# Refining a minibinder against an archaeal PIN domain protein

The target is a ribonuclease PIN domain-containing protein from Archaea, and the sequence shown may be just one domain of it.

Target sequence: MPVLDTAALLHWPAERLKGCSVVTSQQDELRRLDESKWLFIESLDLNWRQVNPSQAIEAATKTGDISGLSQVDLEVLALAIEMKELLYTDDYRMQNVCRFLGLPFSGIVNKESASYWQWVLVCTGCRKTTEVEHQKNPDCDVCGSPTKVKKKRVSKS

Starting design, a minibinder of 64 residues: SEELLYEMLDRAGGDPDKLEIVALMWYLDQGMPPPDNPEYTVAQMRRRAAELLARYQAKRRAQQ

This is the structural model for those sequences.
């Protein structure tokens, strides 16, 4: 059961995600990034784990990557260490720690698929973007102009 | 697959708002609407999700 970083949870189709291993601290991170995606992911059958980040902290300190990794990243790494499973991540720092430890890893998105599409509402007057509503296109809460649904490419930098 | 979707809807429980969100996100997950249709409306998305939920609910009633 491969271990997934948060980018995989955001980019992969549900069929690819089912049964994979993830850390419980990713729930709050997902919720903050995209609540609708979180509710979708919450409905998948994933192997949610709690994990002590100590081994990941130790390894990342030795590689010099510790300052560039979030607490959630360290927990994801620690889960991969504990399970001795393939880690999916595009973060070069996480990959570097995996190389140091001899753990297998793979990328999530290639350059041509480094982005994904999500639907947003765009105000026709002021161009403000908001989350897609579930009933109808509301008028903009800033200027009152109509909104319309647009496809937004979400890319990693 | 439709089988995975129904498992997800089962796990979502009886909350109508959560069921709608799961159905809407399913269409995005499956690449719908097509990438070259940027003006797809919320109403169209909701209509597709409602059709999907109706099929799911009919299927589950037939199994009870």
């Amino acid at each position: 059961m491969p271990v997934l970083d948060t980018a995989a949870l955001l980019h992969w189709p549900a069929e690819r995600l089912k049964g994979c291993s993830v850390v419980t601290s990713q729930q709050d991170e997902l919720r903050r990034l995209d609540e609708s995606k979180w509710l979708f992911i919450e409905s998948l059958d994933l192997n949610w784990r709690q994990v002590n980040p100590s081994q990941a902290i130790e390894a990342a300190t030795k590689t010099g990557d510790i300052s560039g990794l979030s607490q959630v990243d360290l927990e994801v790494l620690a889960l991969a260490i504990e399970m001795k499973e393939l880690l999916y991540t595009d973060d070069y720092r996480m990959q570097n720690v995996c190389r140091f430890l001899g753990l297998p890893f793979s990328g999530i998105v290639n350059k041509e698929s480094a982005s994904y599409w999500q639907w947003v509402l765009v105000c026709t007057g002021c161009r403000k973007t908001t989350e897609v509503e579930h009933q109808k296109n509301p008028d903009c809460d800033v200027c009152g102009s109509p909104t319309k649904v647009k496809k937004k490419r979400v890319s990693k930098s | 697959s439709e089988e995975l979707l129904y498992e997800m809807l089962d796990r979502a429980g009886g909350d109508p708002d959560k069921l709608e969100i799961v159905a809407l996100m399913w269409y995005l997950d499956q690449g719908m609407p097509p990438p070259d249709n940027p003006e797809y409306t919320v109403a169209q998305m909701r209509r597709r999700a409602a059709e999907l939920l109706a099929r799911y609910q009919a299927k589950r009633r037939a199994q009870q």

Every structure and every effect on binding described here is predicted by computation, not measured.

The starting design has three helices, and the first two gather around target F40. Binder M8, V22, M25, W26 and D29 all touch that residue, while binder L4 rests on target A14, E15 and K18, and binder I21 on target S36, L39 and H134. Polar contacts surround this mostly hydrophobic centre. Binder D29 hydrogen-bonds to the backbone of target A14, and binder E7, R11 and K18 form salt bridges with target K18, D45 and E42, respectively.

A second patch lies further along the target's sequence. There binder L28, P33 and M45 meet target W119, and binder V42 sits among target V132, Q135, K136 and N137.

Each candidate is made from the best design so far, called the reference, and is compared with it. Mutations always name binder residues.

Candidate 1. E20L is predicted to have essentially no effect on binding to the target. Position 20 is on helix 2, and neither the glutamate nor the leucine keeps up a contact with the target, which may be why trading a charge for a hydrophobic group matters so little. Elsewhere, binder V42 loses touch with target K136 and N137, and binder R46 with target Q135, at no evident net cost. The starting design remains the reference.

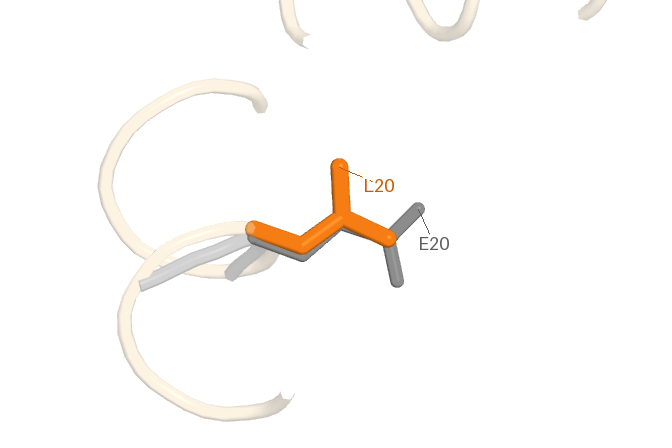
E20L, with the old binder laid onto the new pose, the old side chain gray and the new one orange; target residues, blue in these close-ups, are too distant to appear here. These views use one predicted model apiece and draw its polar contacts as dashes; the discussion ignores those that don't recur across predictions.

Candidate 2. The I21T/M25F variant loses a great deal of predicted affinity. Both positions are on helix 2, where I21 lies against target S36, L39 and H134, and M25 against target S36, K37 and F40. Threonine offers less hydrophobic surface than isoleucine, and phenylalanine is less able than methionine to bend into a space. Either could spoil the fit, but the variant cannot be placed reliably on the target and the two effects cannot be separated. Neither mutation is kept.

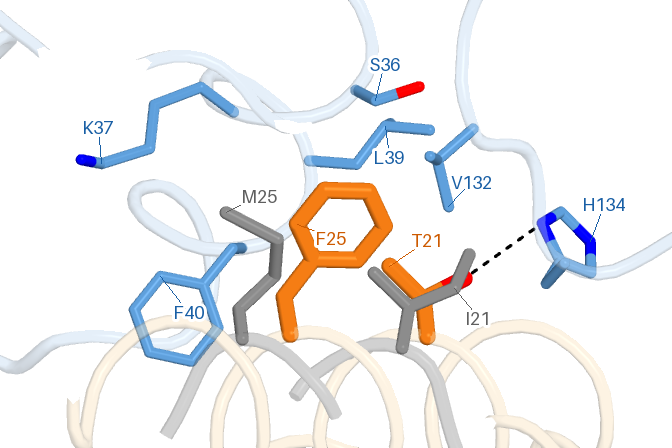
I21T/M25F beside target S36, K37, L39, F40 and H134.

Candidate 3. The computed outcome for E39D/Q57R, compared with the reference, is a gain. In its loop, E39 has no lasting partner, whereas the shorter aspartate forms a salt bridge with target K148. Position 57 on helix 3 makes no stable contact as either glutamine or arginine, and binder R46 stops packing against target Q135. The new bridge is a possible explanation, but with two mutations made together, neither can take the credit. This candidate becomes the reference.

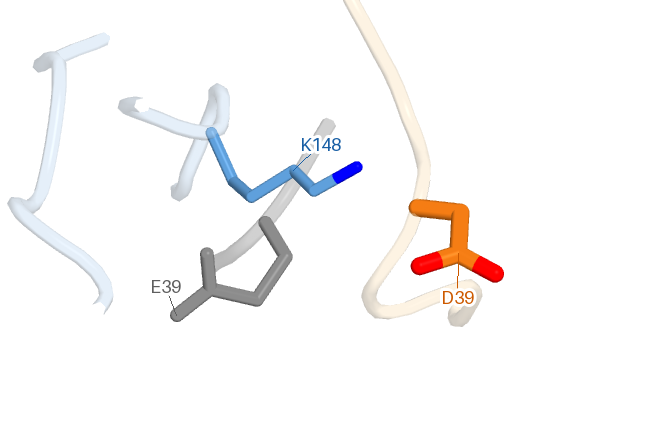
E39D and target K148, with the old binder laid onto the new pose.

Candidate 4. S1F/L4F/R46H is predicted to be strongly unfavorable. In the reference, the N-terminal S1 makes a backbone hydrogen bond to target E15, L4 on helix 1 rests on target A14 and E15, and R46 on helix 3 hydrogen-bonds to the backbone of target H134. The variant has no dependable modelled position. Two phenyl rings may crowd the start of helix 1, or histidine may be too short to reach arginine's partner. All three mutations are dropped.

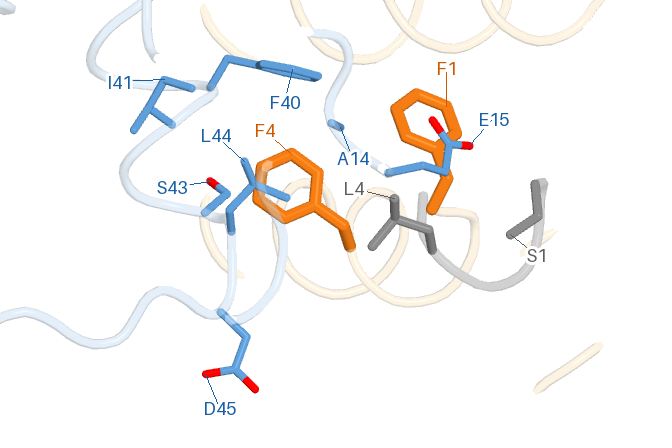
S1F and L4F on the earlier design's pose, with target residues including A14, E15, F40 and L44.

Candidate 5. The W26K/P34L variant is expected to bind far more weakly. W26 on helix 2 lies against target F40, and P34 in the following loop touches target W119 and K151. Lysine would bring a charge to an aromatic contact, and leucine would remove the backbone restraint that proline gives the loop. Both are plausible causes, though the variant's own contacts are too uncertain to read. The reference is unchanged.

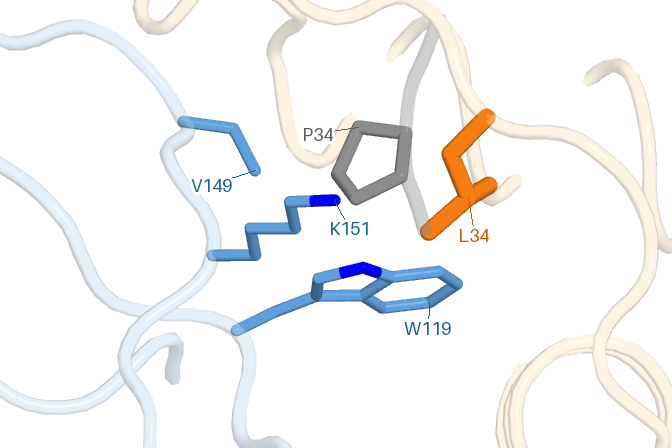
P34L on the earlier design's pose, near target W119, V149 and K151.

Candidate 6. Against the reference, the predicted result of L24F is a large loss. L24 on helix 2 only grazes target W119, and with phenylalanine no clear binding arrangement emerges. So faint a contact does not explain the size of the loss, although the wider ring might disturb packing within the binder. Leucine stays.

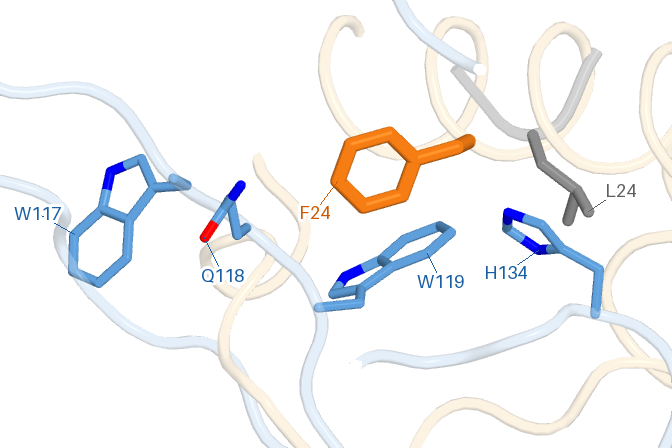
L24F on the earlier design's pose, with target W117, Q118, W119 and H134.

Candidate 7. L28W is highly unfavorable for modelled binding. L28 on helix 2 nestles against target W117, Q118 and W119. Another tryptophan might seem at home in this aromatic company, but the variant does not settle convincingly on the target. The indole is probably too bulky for the space that leucine fills, since a side chain has to match in shape as well as chemistry. The mutation is discarded.

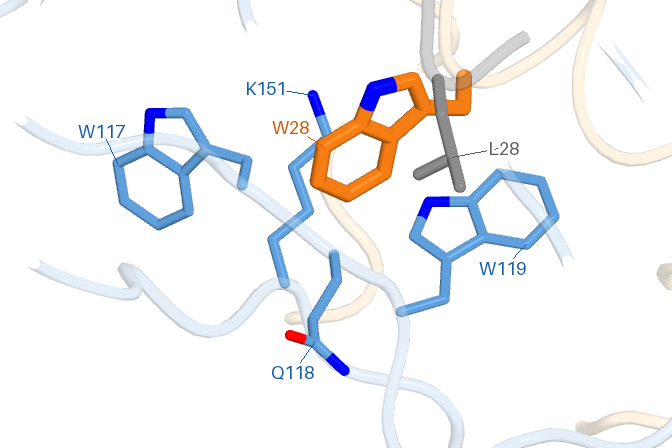
L28W beside target W117, Q118, W119 and K151.

Candidate 8. The V42Y variant suffers a steep fall in computed affinity. In the reference, V42 on helix 3 fits against target K136, N137 and V149 and makes a backbone hydrogen bond to target N137. That bond needs the chains to approach closely, and a large tyrosine could hold them apart, though there is no trustworthy model of the new complex to confirm it. Valine is retained.

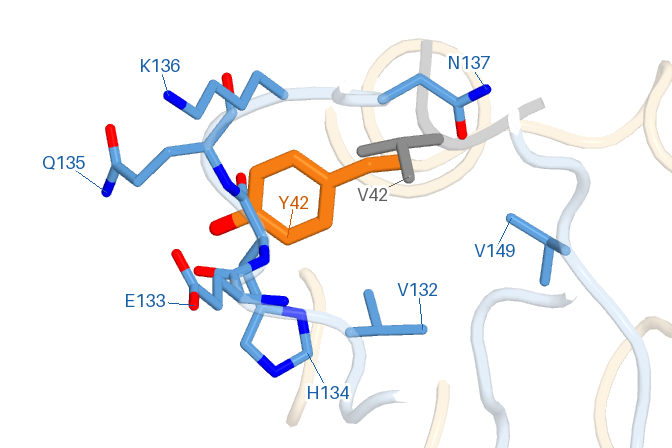
V42Y on the earlier design's pose, among target V132 to N137 and V149.

Candidate 9. For D29I, the predicted outcome relative to the reference is a heavy loss. D29 on helix 2 touches target P13, A14 and F40 and hydrogen-bonds to the backbone of target A14. It also sits near the like charge of target E15. Isoleucine would remove that repulsion, but its side chain cannot hydrogen-bond, and the binder's placement becomes uncertain. The bond may be worth more than the repulsion costs, and aspartate stays.

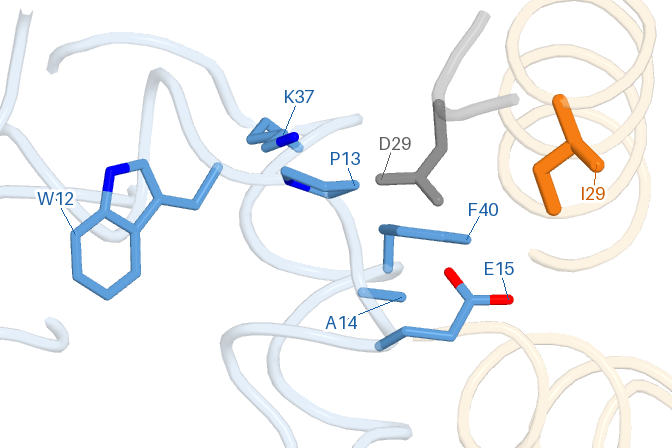
D29I on the earlier design's pose, near target P13, A14, E15 and F40.

Candidate 10. M8A/M25E is computed to be very unfavorable. M8 on helix 1 covers target F40, S43 and L44, and M25 reaches the same phenylalanine from helix 2, along with target S36 and K37. No reliable complex is predicted for the variant. Alanine probably leaves a gap, while glutamate would have to shed water to sit against an aromatic ring, a cost that the nearby target lysine may not repay. Either could be responsible, and both are dropped.

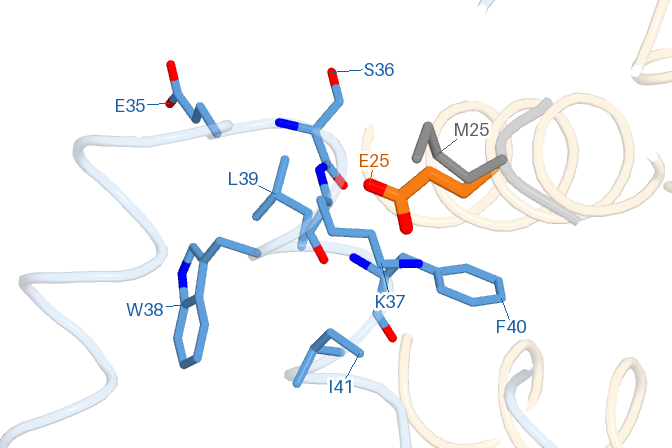
M25E on the earlier design's pose, facing the target stretch from E35 to I41.

Candidate 11. The R11V variant roughly keeps its predicted affinity. R11 on helix 1 lies along target S43, L44 and D45, hydrogen-bonding to the backbone of the first two and forming a salt bridge with the third. Valine retains only a contact with target S43. The binder also shifts, so that its L4, V22 and V42 gain contacts with target L44, S43 and W119, respectively, while its L28, P34 and Y40 lose those with target Q118, K151 and V149. The new packing may compensate, or arginine's polar bonds may add little in competition with water. With no gain, the reference keeps R11.

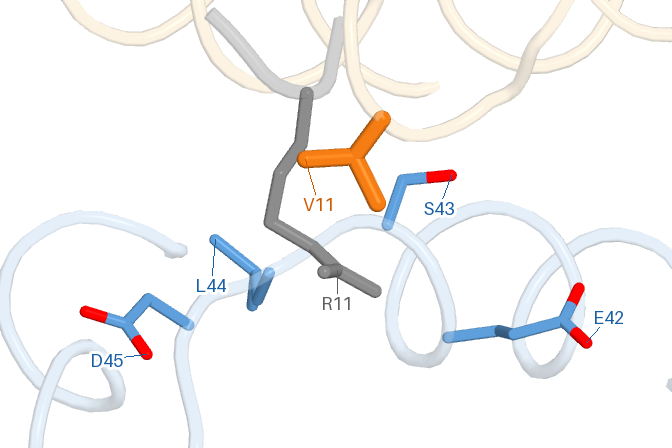
R11V beside target E42, S43, L44 and D45.

Candidate 12. Compared with the reference, E20Y/D29S/Q30R brings a large predicted loss. All three positions are on helix 2. E20 and Q30 only brush target H134 and E15, respectively, whereas D29 bonds to the backbone of target A14. Serine may be too short to preserve that bond, which would agree with the D29I result. However, the variant's contacts are unresolved and the other mutations may contribute. None is carried forward.

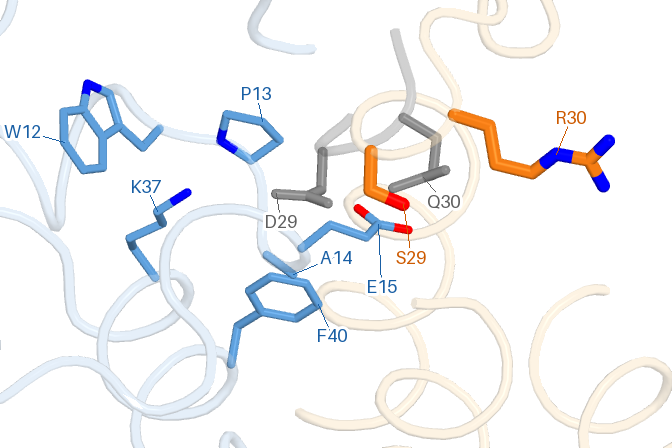
D29S and Q30R on the earlier design's pose, with target P13, A14, E15 and F40.

Candidate 13. V42T is sharply unfavorable in the prediction. Threonine has nearly the shape of valine but puts a hydroxyl in place of a methyl, at the site facing target K136, N137 and V149. The variant finds no well-defined seat on the target. Taken with V42Y, this suggests that the position, as the reference sits, suits a side chain that is both compact and nonpolar. Valine again stays.

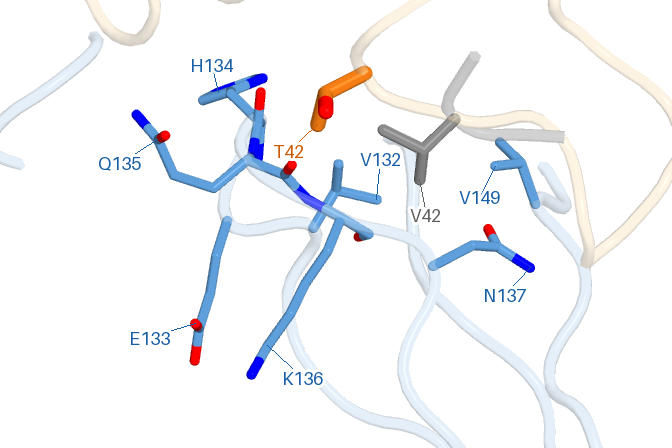
V42T on the earlier design's pose, with target V132 to N137 and V149.

Candidate 14. The R11F/Y27M/V42Q variant loses much of its modelled affinity. Phenylalanine cannot make the polar bonds of R11 to target S43, L44 and D45, and methionine replaces a helix 2 tyrosine that only skims target W119. Glutamine puts a longer, polar group where V42 meets target K136, N137 and V149. The earlier results at position 42 make it a natural suspect, but it is not tested alone and the variant's placement is in doubt. The reference stands.

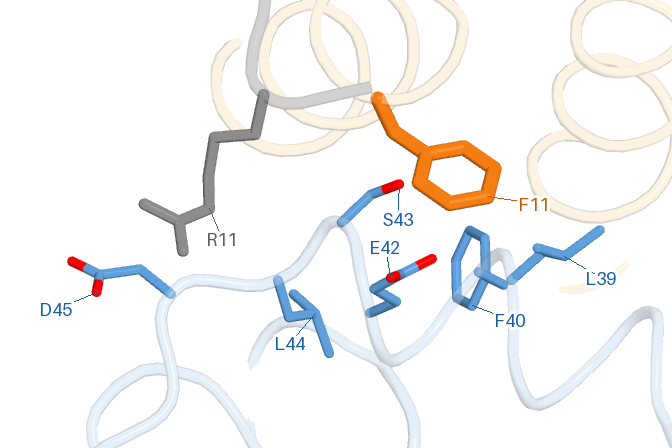
R11F on the earlier design's pose, near target E42, S43, L44 and D45.

Candidate 15. The expected outcome for A12E/P38A, set against the reference, is a major loss. A12 on helix 1 has only a glancing contact with target S43, as does the loop residue P38 with target K148. These contacts do not account for the result, and the variant gives no credible complex to inspect. An added charge or a looser loop might alter the binder's own shape. Both mutations are set aside.

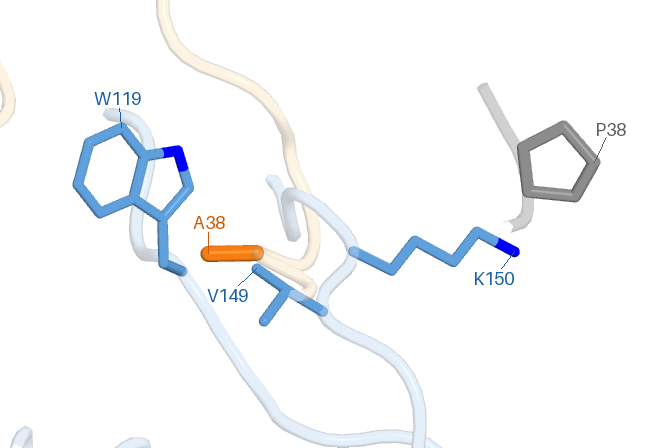
P38A on the earlier design's pose, with target W119, V149 and K150.

Candidate 16. D39N is predicted to be favorable. Asparagine is similar in size to aspartate but neutral, and this loop position gives up its salt bridge to target K148 without finding another partner. The binder shifts, bringing its V22 against target S43, and its helix 3 residues L53 and Y56 against target E35 and L39, respectively. Binder R11 loses its hydrogen bond to the backbone of target L44, and binder L28 and D29 no longer pack against target Q118 and A14. The gain may come from the new seating, and the bridge seen in candidate 3 appears dispensable. This candidate becomes the reference.

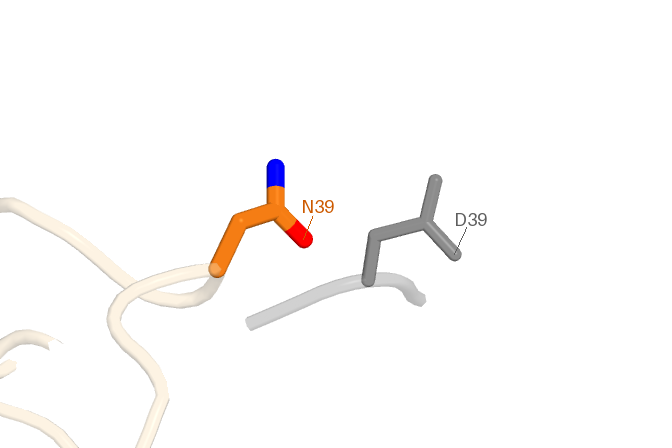
D39N, with the old binder laid onto the new pose and no target residue near enough to draw.

Candidate 17. The E2Y/M25W/Y27F variant gains predicted affinity. On helix 2, W25 keeps methionine's contacts with target S36, K37 and F40 and adds a hydrogen bond to target S36, which binder L53 now also touches. Position 2, near the N-terminus, and position 27, on helix 2, have no persistent target contact before or after. Tryptophan offers a broad nonpolar face together with an NH donor, which the phenylalanine of candidate 2 lacks. That makes it a plausible source of the gain, though no candidate isolates it. All three mutations are kept.

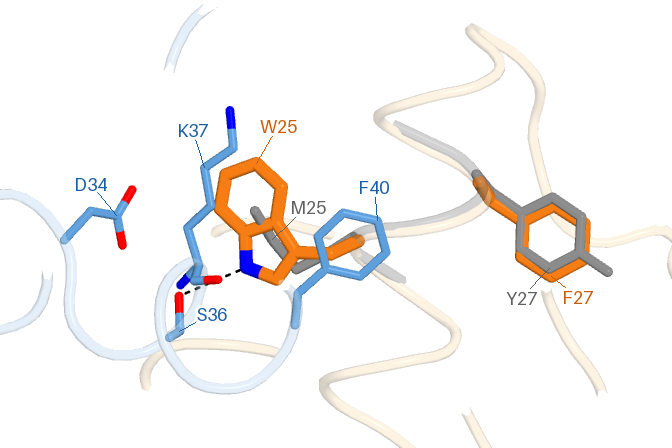
M25W and Y27F, with target D34, S36, K37 and F40.

Candidate 17 is the best design overall and is predicted to bind far better than the start, from which it differs by E2Y/M25W/Y27F/E39N/Q57R.

Final sequence: SYELLYEMLDRAGGDPDKLEIVALWWFLDQGMPPPDNPNYTVAQMRRRAAELLARYRAKRRAQQ

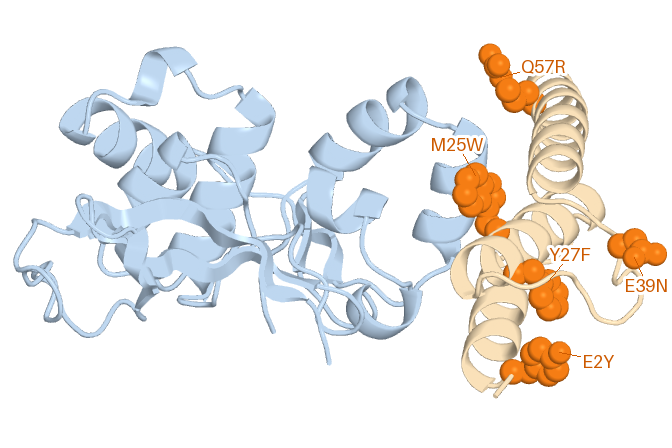
The whole final complex, with the target pale blue, the binder pale orange and the side chains that differ from the start as orange spheres.

The final interface is modelled with confidence, and the predictions favor a hydrophobic cover over target F40 and its neighbours. Binder M8, V22, W25 and W26 supply it, flanked by binder L4 on target A14 and E15 and binder I21 on target S36 and L39. Position 25 accommodates a large ring that can hydrogen-bond to target S36, and position 29 does best, among the residues tried, with an aspartate bonding to the backbone of target A14. From helix 3, L53 adds packing against target E35 and S36, and Y56 against target L39.

Around this centre, binder E7, R11, K18 and R57 pair with the opposite charges of target K18, D45, E42 and E35, respectively. Such bridges are not all essential to predicted binding, since valine serves about as well at binder position 11, and neutral asparagine outdoes a bridging aspartate at position 39.

The predictions disfavor replacing binder L24 or L28 with the larger rings tried, and replacing binder V42 with bulky or polar residues, even though none of these is among the final contacts. Candidates that put a charge at binder position 25 or 26, or remove binder P34 or P38, also fare badly, always alongside another mutation. Overall, the predictions favor keeping those compact supporting residues, covering target F40 with nonpolar side chains, and placing polar groups within that patch only where the target offers them a partner.